Shaping a nanobody against an ankyrin repeat protein

The target is an ankyrin repeat protein from bdelloid rotifers, and the sequence used here may be a single domain of it. Its binding site is a largely hydrophobic surface of helices and adjoining loops, with a few charged residues.

Target sequence: MIFDQHQFAYRLFNIIQSNGDIYEIKKLLLKISQINLNYLKYDGQSLVHLCCLYNRLDLLKLFVEYGNCDLFISNRDGWLPLHIAIYLGYMDIVYYLIQSMKSY

Starting nanobody (VHH) sequence: QVQLVESGGGLVQAGGSLRLSCTASGYTPPIVFMAWYRQAPGKERELVAAIVLSGSTRYADSVKGRFTISRDNTKNTVSLQMDSLKPEDTAVYYCNAYVLDRDILKLEEFWGQGTQVTVSS

In silico complex, binder last:
């Protein structure tokens, strides 16, 4: 079976949007080595933006630990993931992002 | 350069109240996160309360219902109203702020010098 990067991105986005199981994402990431998650976008939103939009701190931690997530990336509206978390009031995500971003 | 100036600490009887205040001085881009931390002797510094630019807050479980954080964004001031104080609240309280500089893509951390709060039995 040939790896389809578009289908891989689509699966990730659906899991995030559908309150999906983190274990399914871990399994998908184990099959793929050295993918740059920053290039995966949905409607101008990065994976990190989507984690903030859908209140998925568990997935956010997973993607940051996977590596090379750009926490300063802007969506189409010029918002960082931190702005989304602040706007939506997800304070556990806000705190996590602040601690992660100060390490850059 | 941002400086955080704290006030309002002191000695108070158990059951009493204190109000801490912290003002960011100097030129500041928007302060996205302001917080109070505390450190009792022999313990790690811990978050007490935080407030973000949009007004959302977070409290440590040990102070929920007794402490209230608020901010005045026009003055870059954060306050902590501490009611029903207990001896266990005795600690040095530190103001903390994060400033997001989007031009250089940097999140900068600032701390105050700390103010002592002592709650006597």
């Amino acid at each position: 079976m040939i790896f389809d990067q578009h289908q891989f991105a689509y699966r990730l986005f659906n899991i995030i949007q559908s309150n999906g199981d983190i274990y399914e994402i871990k399994k998908l990431l184990l099959k793929i080595s050295q993918i740059n998650l920053n290039y995966l976008k949905y409607d101008g939103q990065s994976l990190v933006h989507l984690c903030c939009l859908y209140n998925r701190l568990d997935l956010l931690k997973l993607f940051v630990e996977y590596g090379n997530c750009d926490l300063f990336i802007s969506n189409r509206d010029g918002w960082l993931p931190l702005h989304i978390a602040i706007y939506l009031g997800y304070m556990d995500i806000v705190y996590y992002l602040i601690q992660s971003m100060k390490s850059y | 350069q941002v400086q955080l100036v704290e006030s309002g600490g002191g000695l108070v009887q158990a059951g009493g109240s204190l109000r801490l205040s912290c003002t960011a001085s100097g030129y500041t881009p928007p302060i996205v996160f302001m917080a109070w931390y505390r450190q009792a002797p022999g313990k790690e510094r811990e978050l007490v309360a935080a407030i973000v630019l949009s007004g959302s807050t977070r409290y440590a479980d040990s102070v929920k219902g007794r402490f209230t954080i608020s901010r005045d964004n026009t003055k870059n001031t954060v306050s902590l109203q501490m009611d029903s104080l207990k001896p266990e609240d005795t600690a040095v309280y530190y103001c903390n702020a994060y400033v997001l500089d989007r031009d250089i893509l940097k999140l900068e951390e600032f701390w105050g010098q700390g103010t002592q709060v002592t709650v006597s039995s």

Residues are numbered sequentially along each chain, not by an antibody scheme. The nanobody's CDR1 loop rests on target Val94, Tyr95 and Ile98, while CDR2 covers target Ile86 and Met91. CDR3 spans the target from Phe72, Leu80 and His83 to Ile98, Met101 and Lys102.

Nothing here is measured in an assay: structures and effects on binding are all computed predictions. In each step, a script makes one or two swaps in the best design so far, and the variant is compared with that design.

The first step combines p.Ser54Glu and p.Ser56Leu in CDR2. Binder Ser54 lies against target Ile86 and hydrogen-bonds to its backbone, and binder Ser56 touches target Met91. The variant scores far below the starting design and is dropped. It has no reliable placement on the target, so its contacts are unknown. Glutamate may be a poor substitute for a small hydrogen-bond donor, but the two swaps cannot be judged separately.

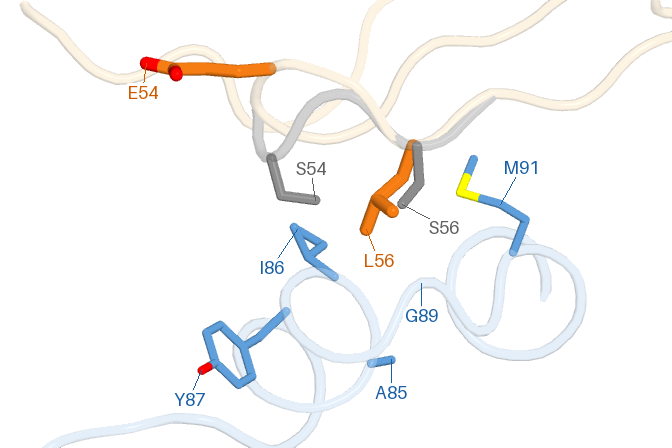
The p.Ser54Glu and p.Ser56Leu variant is laid onto the earlier pose near target Ile86 and Met91, with old side chains gray, new ones orange and target residues blue. These views use one predicted model apiece and draw its polar contacts as dashes; the text counts only contacts that most of the models share.

Next come p.Thr57Ile in CDR2, where threonine only grazes target Met91, and p.Leu100Ile in CDR3, where leucine rests on target Leu80 and His83. This pair scores below the starting design and is set aside. Binder Ile57 remains peripheral, while Ile100 keeps both contacts and adds target Leu82. These contacts do not explain the decline.

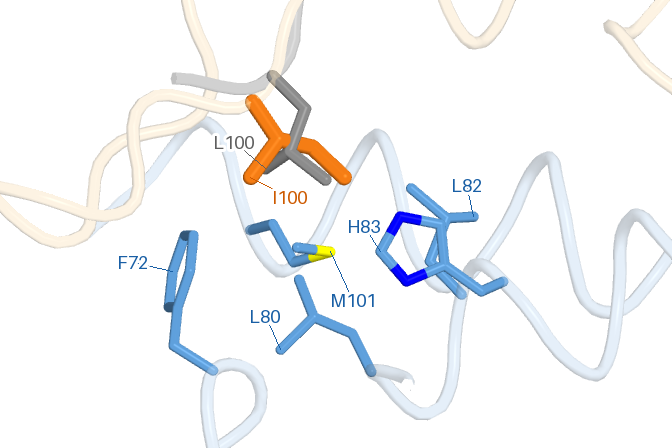
The p.Leu100Ile swap is shown with target Leu80, Leu82 and His83.

The swap p.Arg58Lys replaces a CDR2 arginine that lies against target Met91. The result scores above the starting design and becomes the best design so far. Lysine retains that contact, adds target Tyr95 and forms a salt bridge with target Asp92. Since both side chains are positive, the advantage is probably geometric: lysine seems able to reach the carboxylate while laying its hydrocarbon stem along nonpolar neighbors.

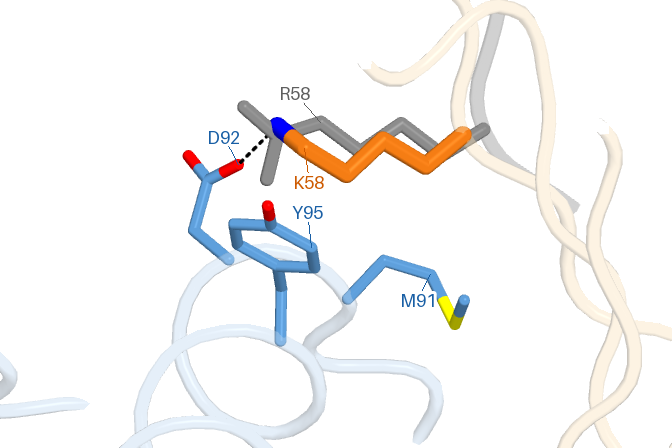
The p.Arg58Lys swap is shown beside target Met91, Asp92 and Tyr95.

The following step pairs p.Ser56Met with p.Lys58Tyr. Both outgoing CDR2 residues touch target Met91, and the lysine also engages target Asp92 and Tyr95. The variant scores far below the best design so far, so Lys58 stays. The nanobody adopts a different pose, with Met56 skimming target Gly89 and Met91 and Tyr58 resting only on target Tyr95. Loss of the salt bridge is a plausible contributor.

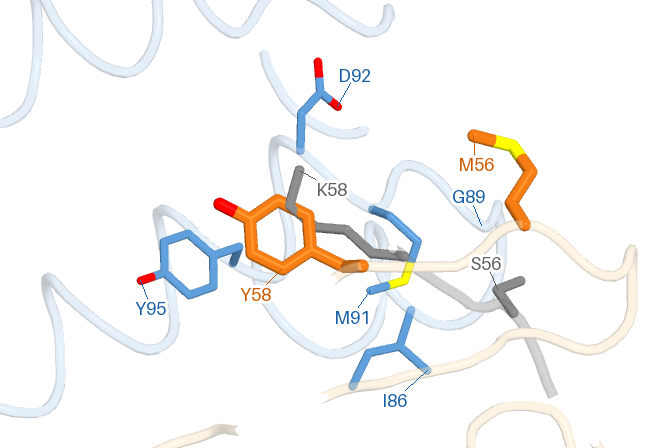
The swaps p.Ser56Met and p.Lys58Tyr appear with target Gly89, Met91, Asp92 and Tyr95.

On its own, p.Ser54Asp replaces the serine that hydrogen-bonds to the backbone of target Ile86. It scores far below the best design so far and is discarded. No dependable pose emerges. Aspartate, like the earlier glutamate, normally cannot donate a side-chain hydrogen bond, and its charge is probably costly to bury beside an isoleucine.

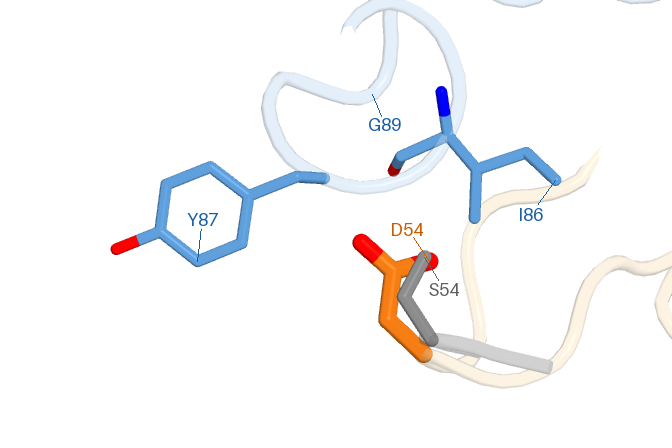
The p.Ser54Asp swap is shown near target Ile86, Tyr87 and Gly89.

Two CDR2 side chains grow with p.Val52Ile and p.Leu53Phe. The valine sits on target Ile86 and Met91, whereas the leucine hardly reaches Ile86. Scoring below the best design so far, the pair is not kept. Both new residues have the same partners as before, but target Ile86 gains contact with binder Val32 and loses its packing against binder Ser54, and binder Leu100 leaves target Phe72. The added bulk may shift how the nanobody sits.

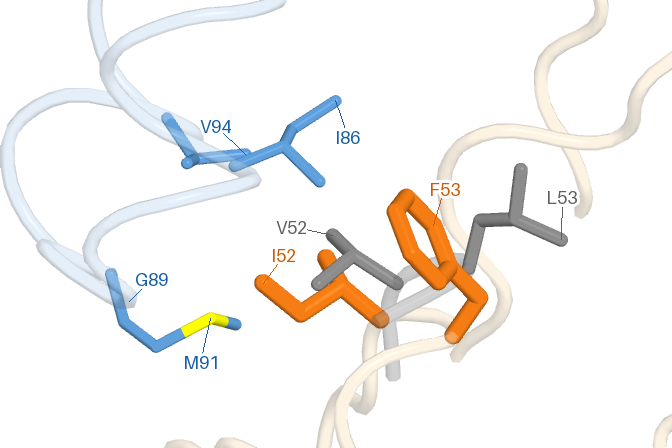
Target Ile86, Met91 and Val94 are drawn with p.Val52Ile and p.Leu53Phe.

In CDR3, p.Tyr98Lys replaces a tyrosine that lies against target Ile98 and Lys102 and hydrogen-bonds to the latter. This design scores far below the best so far and is dropped. Its position on the target is uncertain. A likely difficulty is the positive charge, placed next to both a target lysine and a hydrophobic side chain.

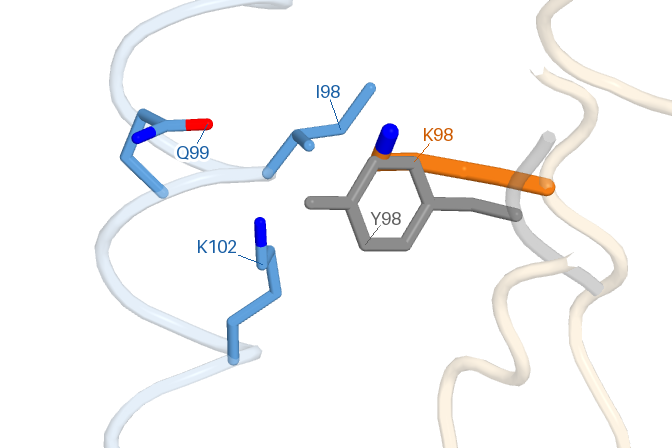
The p.Tyr98Lys swap is shown with target Ile98, Gln99 and Lys102.

Another step joins p.Ser56Tyr to p.Arg102Val. The CDR2 serine touches target Met91, and the CDR3 arginine leans on target His83 while hydrogen-bonding to the backbone of target Gly78. The variant scores level with the best design so far, which is retained. The tyrosine spreads over target Leu88, Gly89 and Met91, but the valine only brushes target Leu80 and His83, and binder Leu100 loses target Phe72. Gains and losses may cancel, or neither may matter much.

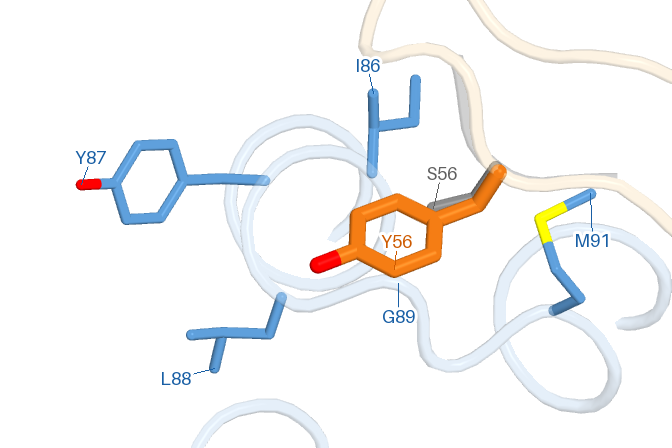
The p.Ser56Tyr swap appears beside target Leu88, Gly89 and Met91.

The swaps p.Phe33Ile and p.Lys106Arg alter a CDR1 ring seated on target Val94, Tyr95 and Ile98 and a CDR3 lysine in marginal contact with target Phe72. Together they score below the best design so far and are left behind. The arginine stays marginal, and the isoleucine loses target Tyr95, which trades binder Leu47 for binder Ala50. Among other shifts, the hydrogen bond from binder Tyr98 to target Lys102 disappears. Removing the ring may loosen the fit along this helix.

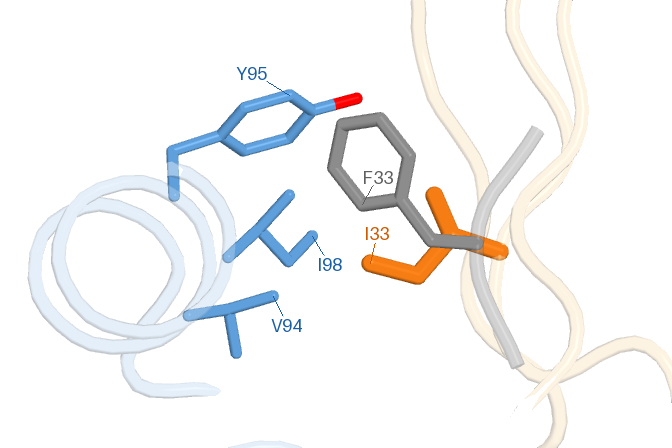
The p.Phe33Ile swap is shown against target Val94, Tyr95 and Ile98.

With p.Leu105Phe and p.Leu107Pro, two CDR3 leucines change, the first touching target Phe72 and the second target Ile98 and Met101. The result scores far below the best design so far and is rejected. The phenylalanine meets target Leu80 instead, the proline keeps only Met101, and other losses include the bond from binder Arg102 to target Gly78. The loop may be reshaped, as proline's constrained backbone would encourage, though either swap could be responsible.

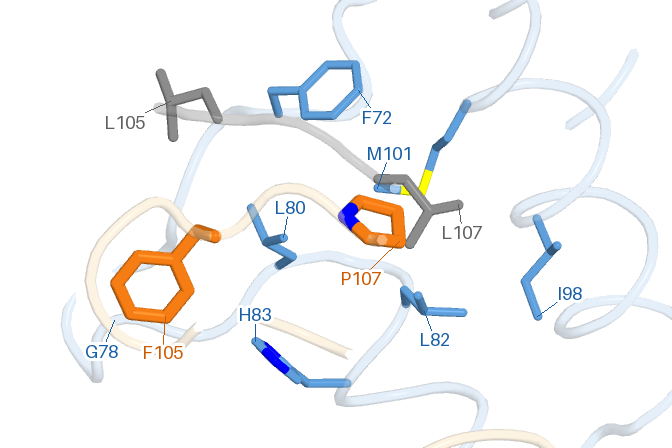
Target Phe72, Leu80, Ile98 and Met101 are drawn with p.Leu105Phe and p.Leu107Pro.

The pair p.Val52Gly and p.Ser56Gly removes two CDR2 side chains from target Met91, one of which, the valine, also covers target Ile86. It scores far below the best design so far and goes no further. The complex cannot be modelled with confidence. The glycines probably cost hydrophobic contact and make the loop more flexible.

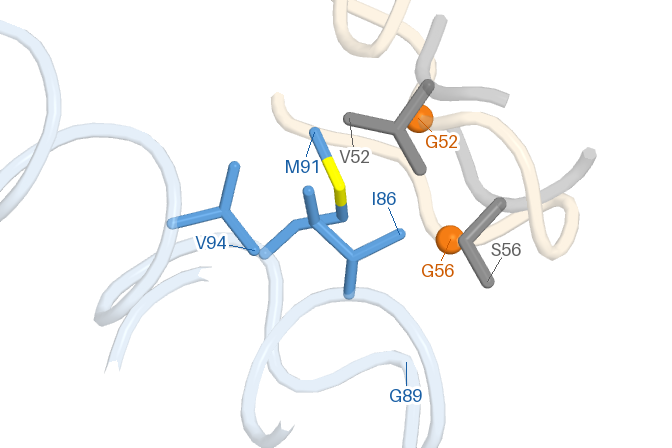
The swaps p.Val52Gly and p.Ser56Gly are shown near target Ile86 and Met91.

A single methyl group is added by p.Ser56Thr, at the serine beside target Met91. The variant scores below the best design so far, and serine stays. Threonine reaches target Gly89 as well as Met91, and binder Val32 meets target Ile86, but binder Phe33 loses target Tyr95 and binder Leu100 loses target Phe72. Branching close to the backbone may nudge the nanobody, trading distant contacts for local ones.

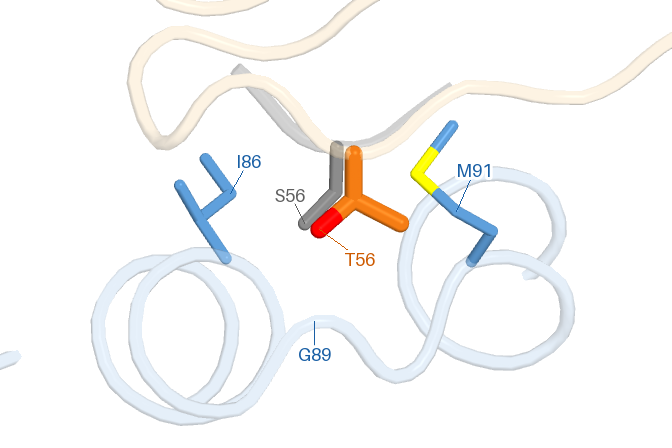
The p.Ser56Thr swap appears with target Ile86, Gly89 and Met91.

Now p.Leu100Ile returns alone, replacing a leucine that in this design touches target Phe72, Leu80 and His83. It scores about even with the best design so far and is not adopted. Isoleucine exchanges target Phe72 for Leu82, and binder Arg102 switches from packing against target His83 to hydrogen-bonding with it. Either isomer seems acceptable, which suggests that p.Thr57Ile caused the decline in the second step, although that design also differed at binder position 58.

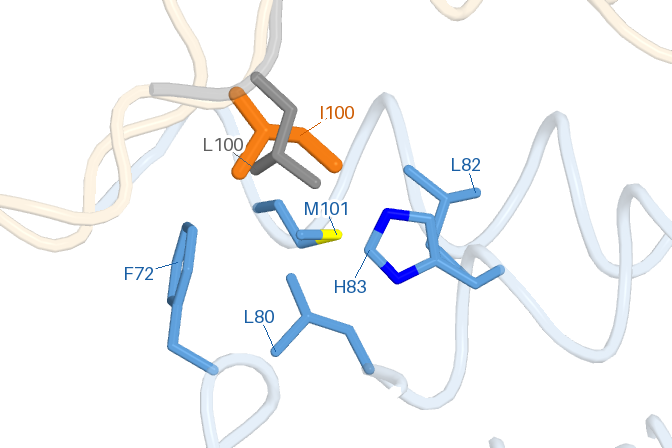
The p.Leu100Ile swap is shown among target Phe72, Leu80, Leu82 and His83.

The same leucine changes in p.Leu100Tyr, alongside p.Glu109His at a CDR3 glutamate that forms a salt bridge with target Lys102. This combination scores far below the best design so far and is discarded. Tyrosine keeps target Leu80 and His83, while histidine touches Lys102 without a salt bridge. Binder Tyr98 and Arg102 both lose their hydrogen bonds to the target. The missing charge pair and crowding by the larger ring could each contribute.

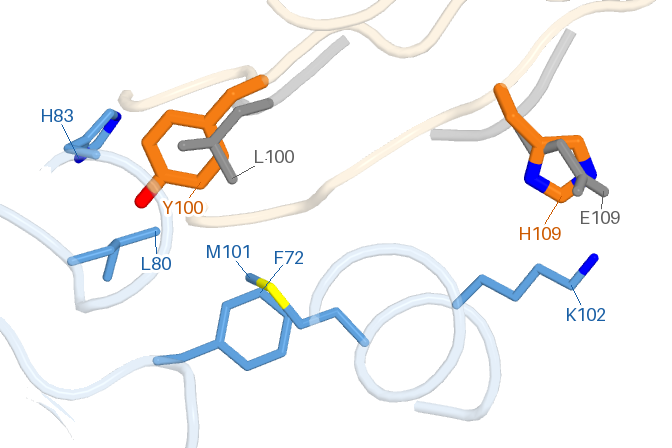
The swaps p.Leu100Tyr and p.Glu109His appear with target Leu80, His83 and Lys102.

Also in CDR3, p.Val99Arg is paired with p.Arg102Val. The outgoing valine has no lasting target contact, and the outgoing arginine engages target Gly78 and His83. The variant scores above the best design so far, and both swaps are carried forward. Binder Arg99 finds no consistent partner, and Val102 scarcely reaches target His83. Binder Val32 gains target Ile86 as binder Leu100 loses target Phe72. The contacts do not account for the improvement, and neither swap can be credited alone.

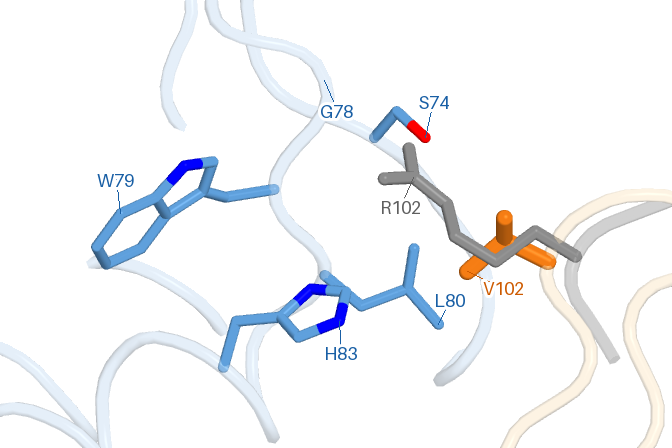
The p.Arg102Val swap is shown near target Gly78, Leu80 and His83.

The next swaps are p.Phe33Ser, at the ring on target Val94, Tyr95 and Ile98, and p.Leu105Arg, at the leucine on target Phe72. They score on a par with the best design so far and are not kept. Serine makes only glancing contacts, and target Tyr95 loses a hydrogen bond from binder Tyr37 while gaining contact with binder Ala50. The arginine lies along target Phe72, hydrogen-bonds to its backbone and forms a salt bridge with target Asp70. A gain in CDR3 may be offsetting a loss in CDR1.

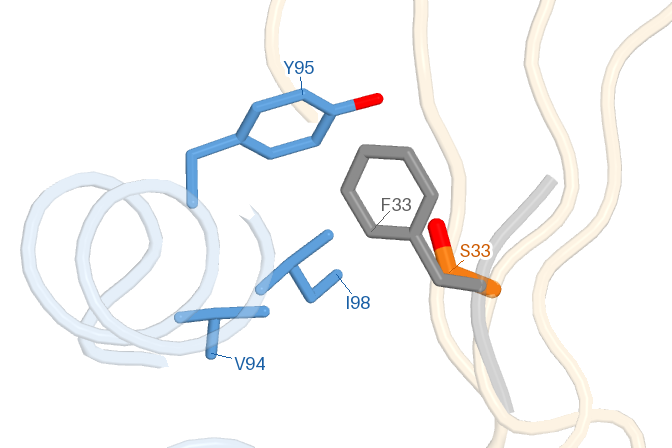
Target Val94, Tyr95 and Ile98 are drawn with p.Phe33Ser.

The swap p.Glu108Thr removes a CDR3 charge that has no regular partner on the target. The variant scores much the same as the best design so far, so glutamate remains. Threonine is equally unengaged, suggesting that this side chain contributes little to recognition.

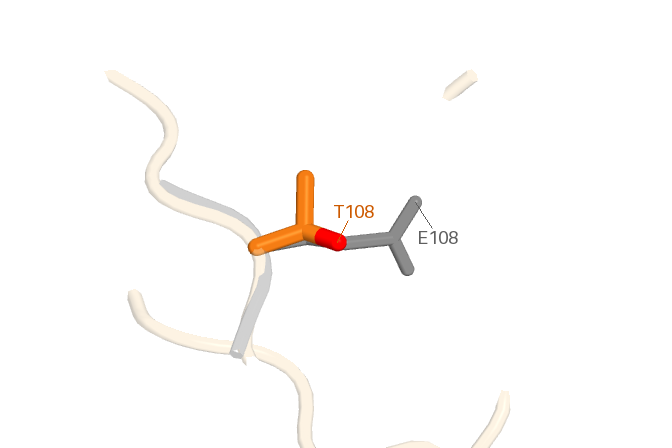
The p.Glu108Thr swap is shown with no target residue near enough to draw.

A further step couples p.Phe33Val with p.Glu109Arg. The CDR1 phenylalanine sits on target Val94, Tyr95 and Ile98, and the CDR3 glutamate forms a salt bridge with target Lys102. The pair scores far below the best design so far and is dropped. No trustworthy placement is found, leaving the new contacts unknown. Arginine would put a positive charge opposite the target lysine, and valine would cover less of the helix than the ring does, so either or both may be responsible.

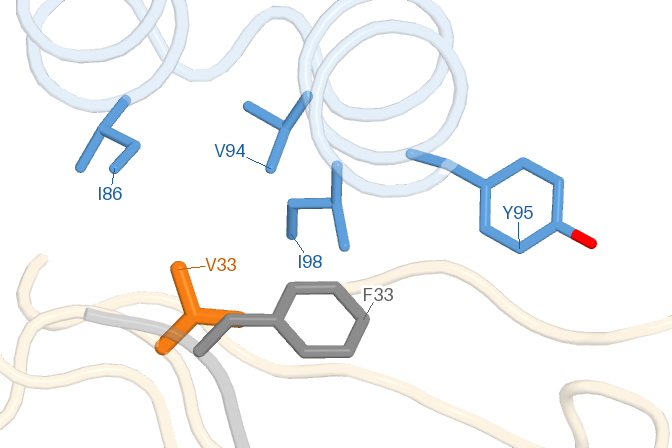
The p.Phe33Val swap is shown with target Ile86, Val94, Tyr95 and Ile98.

Within CDR3, p.Tyr98Met accompanies p.Leu105Arg. The tyrosine rests on target Ile98 and Lys102, with a hydrogen bond to the lysine, and the leucine touches target Phe72. This design scores above the best so far and replaces it. Methionine preserves the packing without the hydrogen bond, and arginine again engages target Asp70 and Phe72. Binder Val102 and Glu109 settle against target Leu80 and Lys102 respectively, while binder Phe33 loses target Val94. The arginine's polar contacts plausibly help, though neither swap is tested alone.

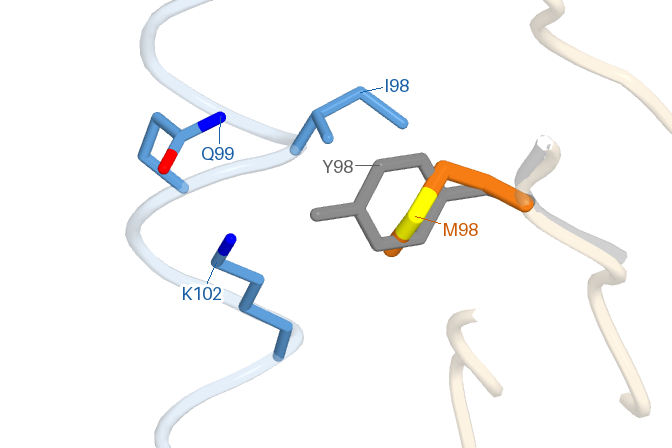
The p.Tyr98Met swap appears beside target Ile98, Gln99 and Lys102.

That design is the best overall. It carries p.Arg58Lys, p.Tyr98Met, p.Val99Arg, p.Arg102Val and p.Leu105Arg, scores far above the starting nanobody and has a confidently predicted interface.

Final sequence: QVQLVESGGGLVQAGGSLRLSCTASGYTPPIVFMAWYRQAPGKERELVAAIVLSGSTKYADSVKGRFTISRDNTKNTVSLQMDSLKPEDTAVYYCNAMRLDVDIRKLEEFWGQGTQVTVSS

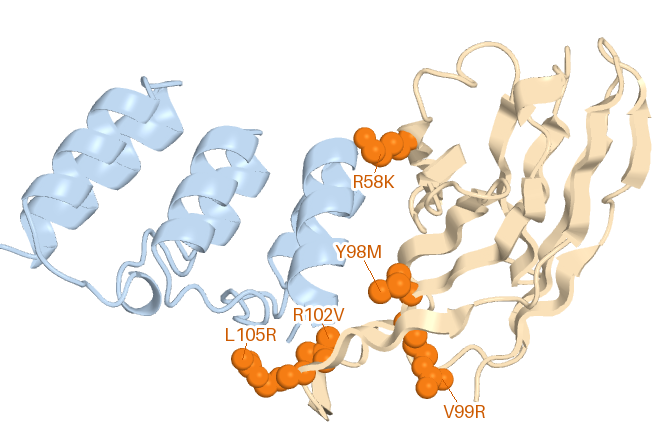
The whole final complex shows the target in pale blue and the binder in pale orange, with side chains that differ from the start as orange spheres.

Against this target, the predictions favor close hydrophobic packing supported by complementary charges. Binder Val32 and Val52 cover target Ile86, with Val52 also on Met91. Binder Phe33, Met98 and Leu107 gather around target Ile98, while framework Tyr37 and Leu47 hold target Tyr95. Leucine or isoleucine suits binder position 100, against target Leu80 and His83. The favored charges are binder Lys58 facing target Asp92, binder Arg105 facing target Asp70 and binder Glu109 facing target Lys102, though only the first is supported by a single swap. Binder Arg99 and Val102 are favored as a pair, for reasons that remain unclear.

The predictions also favor keeping CDR2 compact, with serine at position 54 for its bond to the target backbone and serine at 56, where tyrosine is tolerated in one pairing. The clearest things to avoid in the binder are an acid at 54, threonine at 56 and lysine at 98. Paired swaps argue, less directly, against glycines at 52 and 56, added bulk at 52 and 53, proline at 107, and giving up the ring at 33 or the charges at 58 and 109.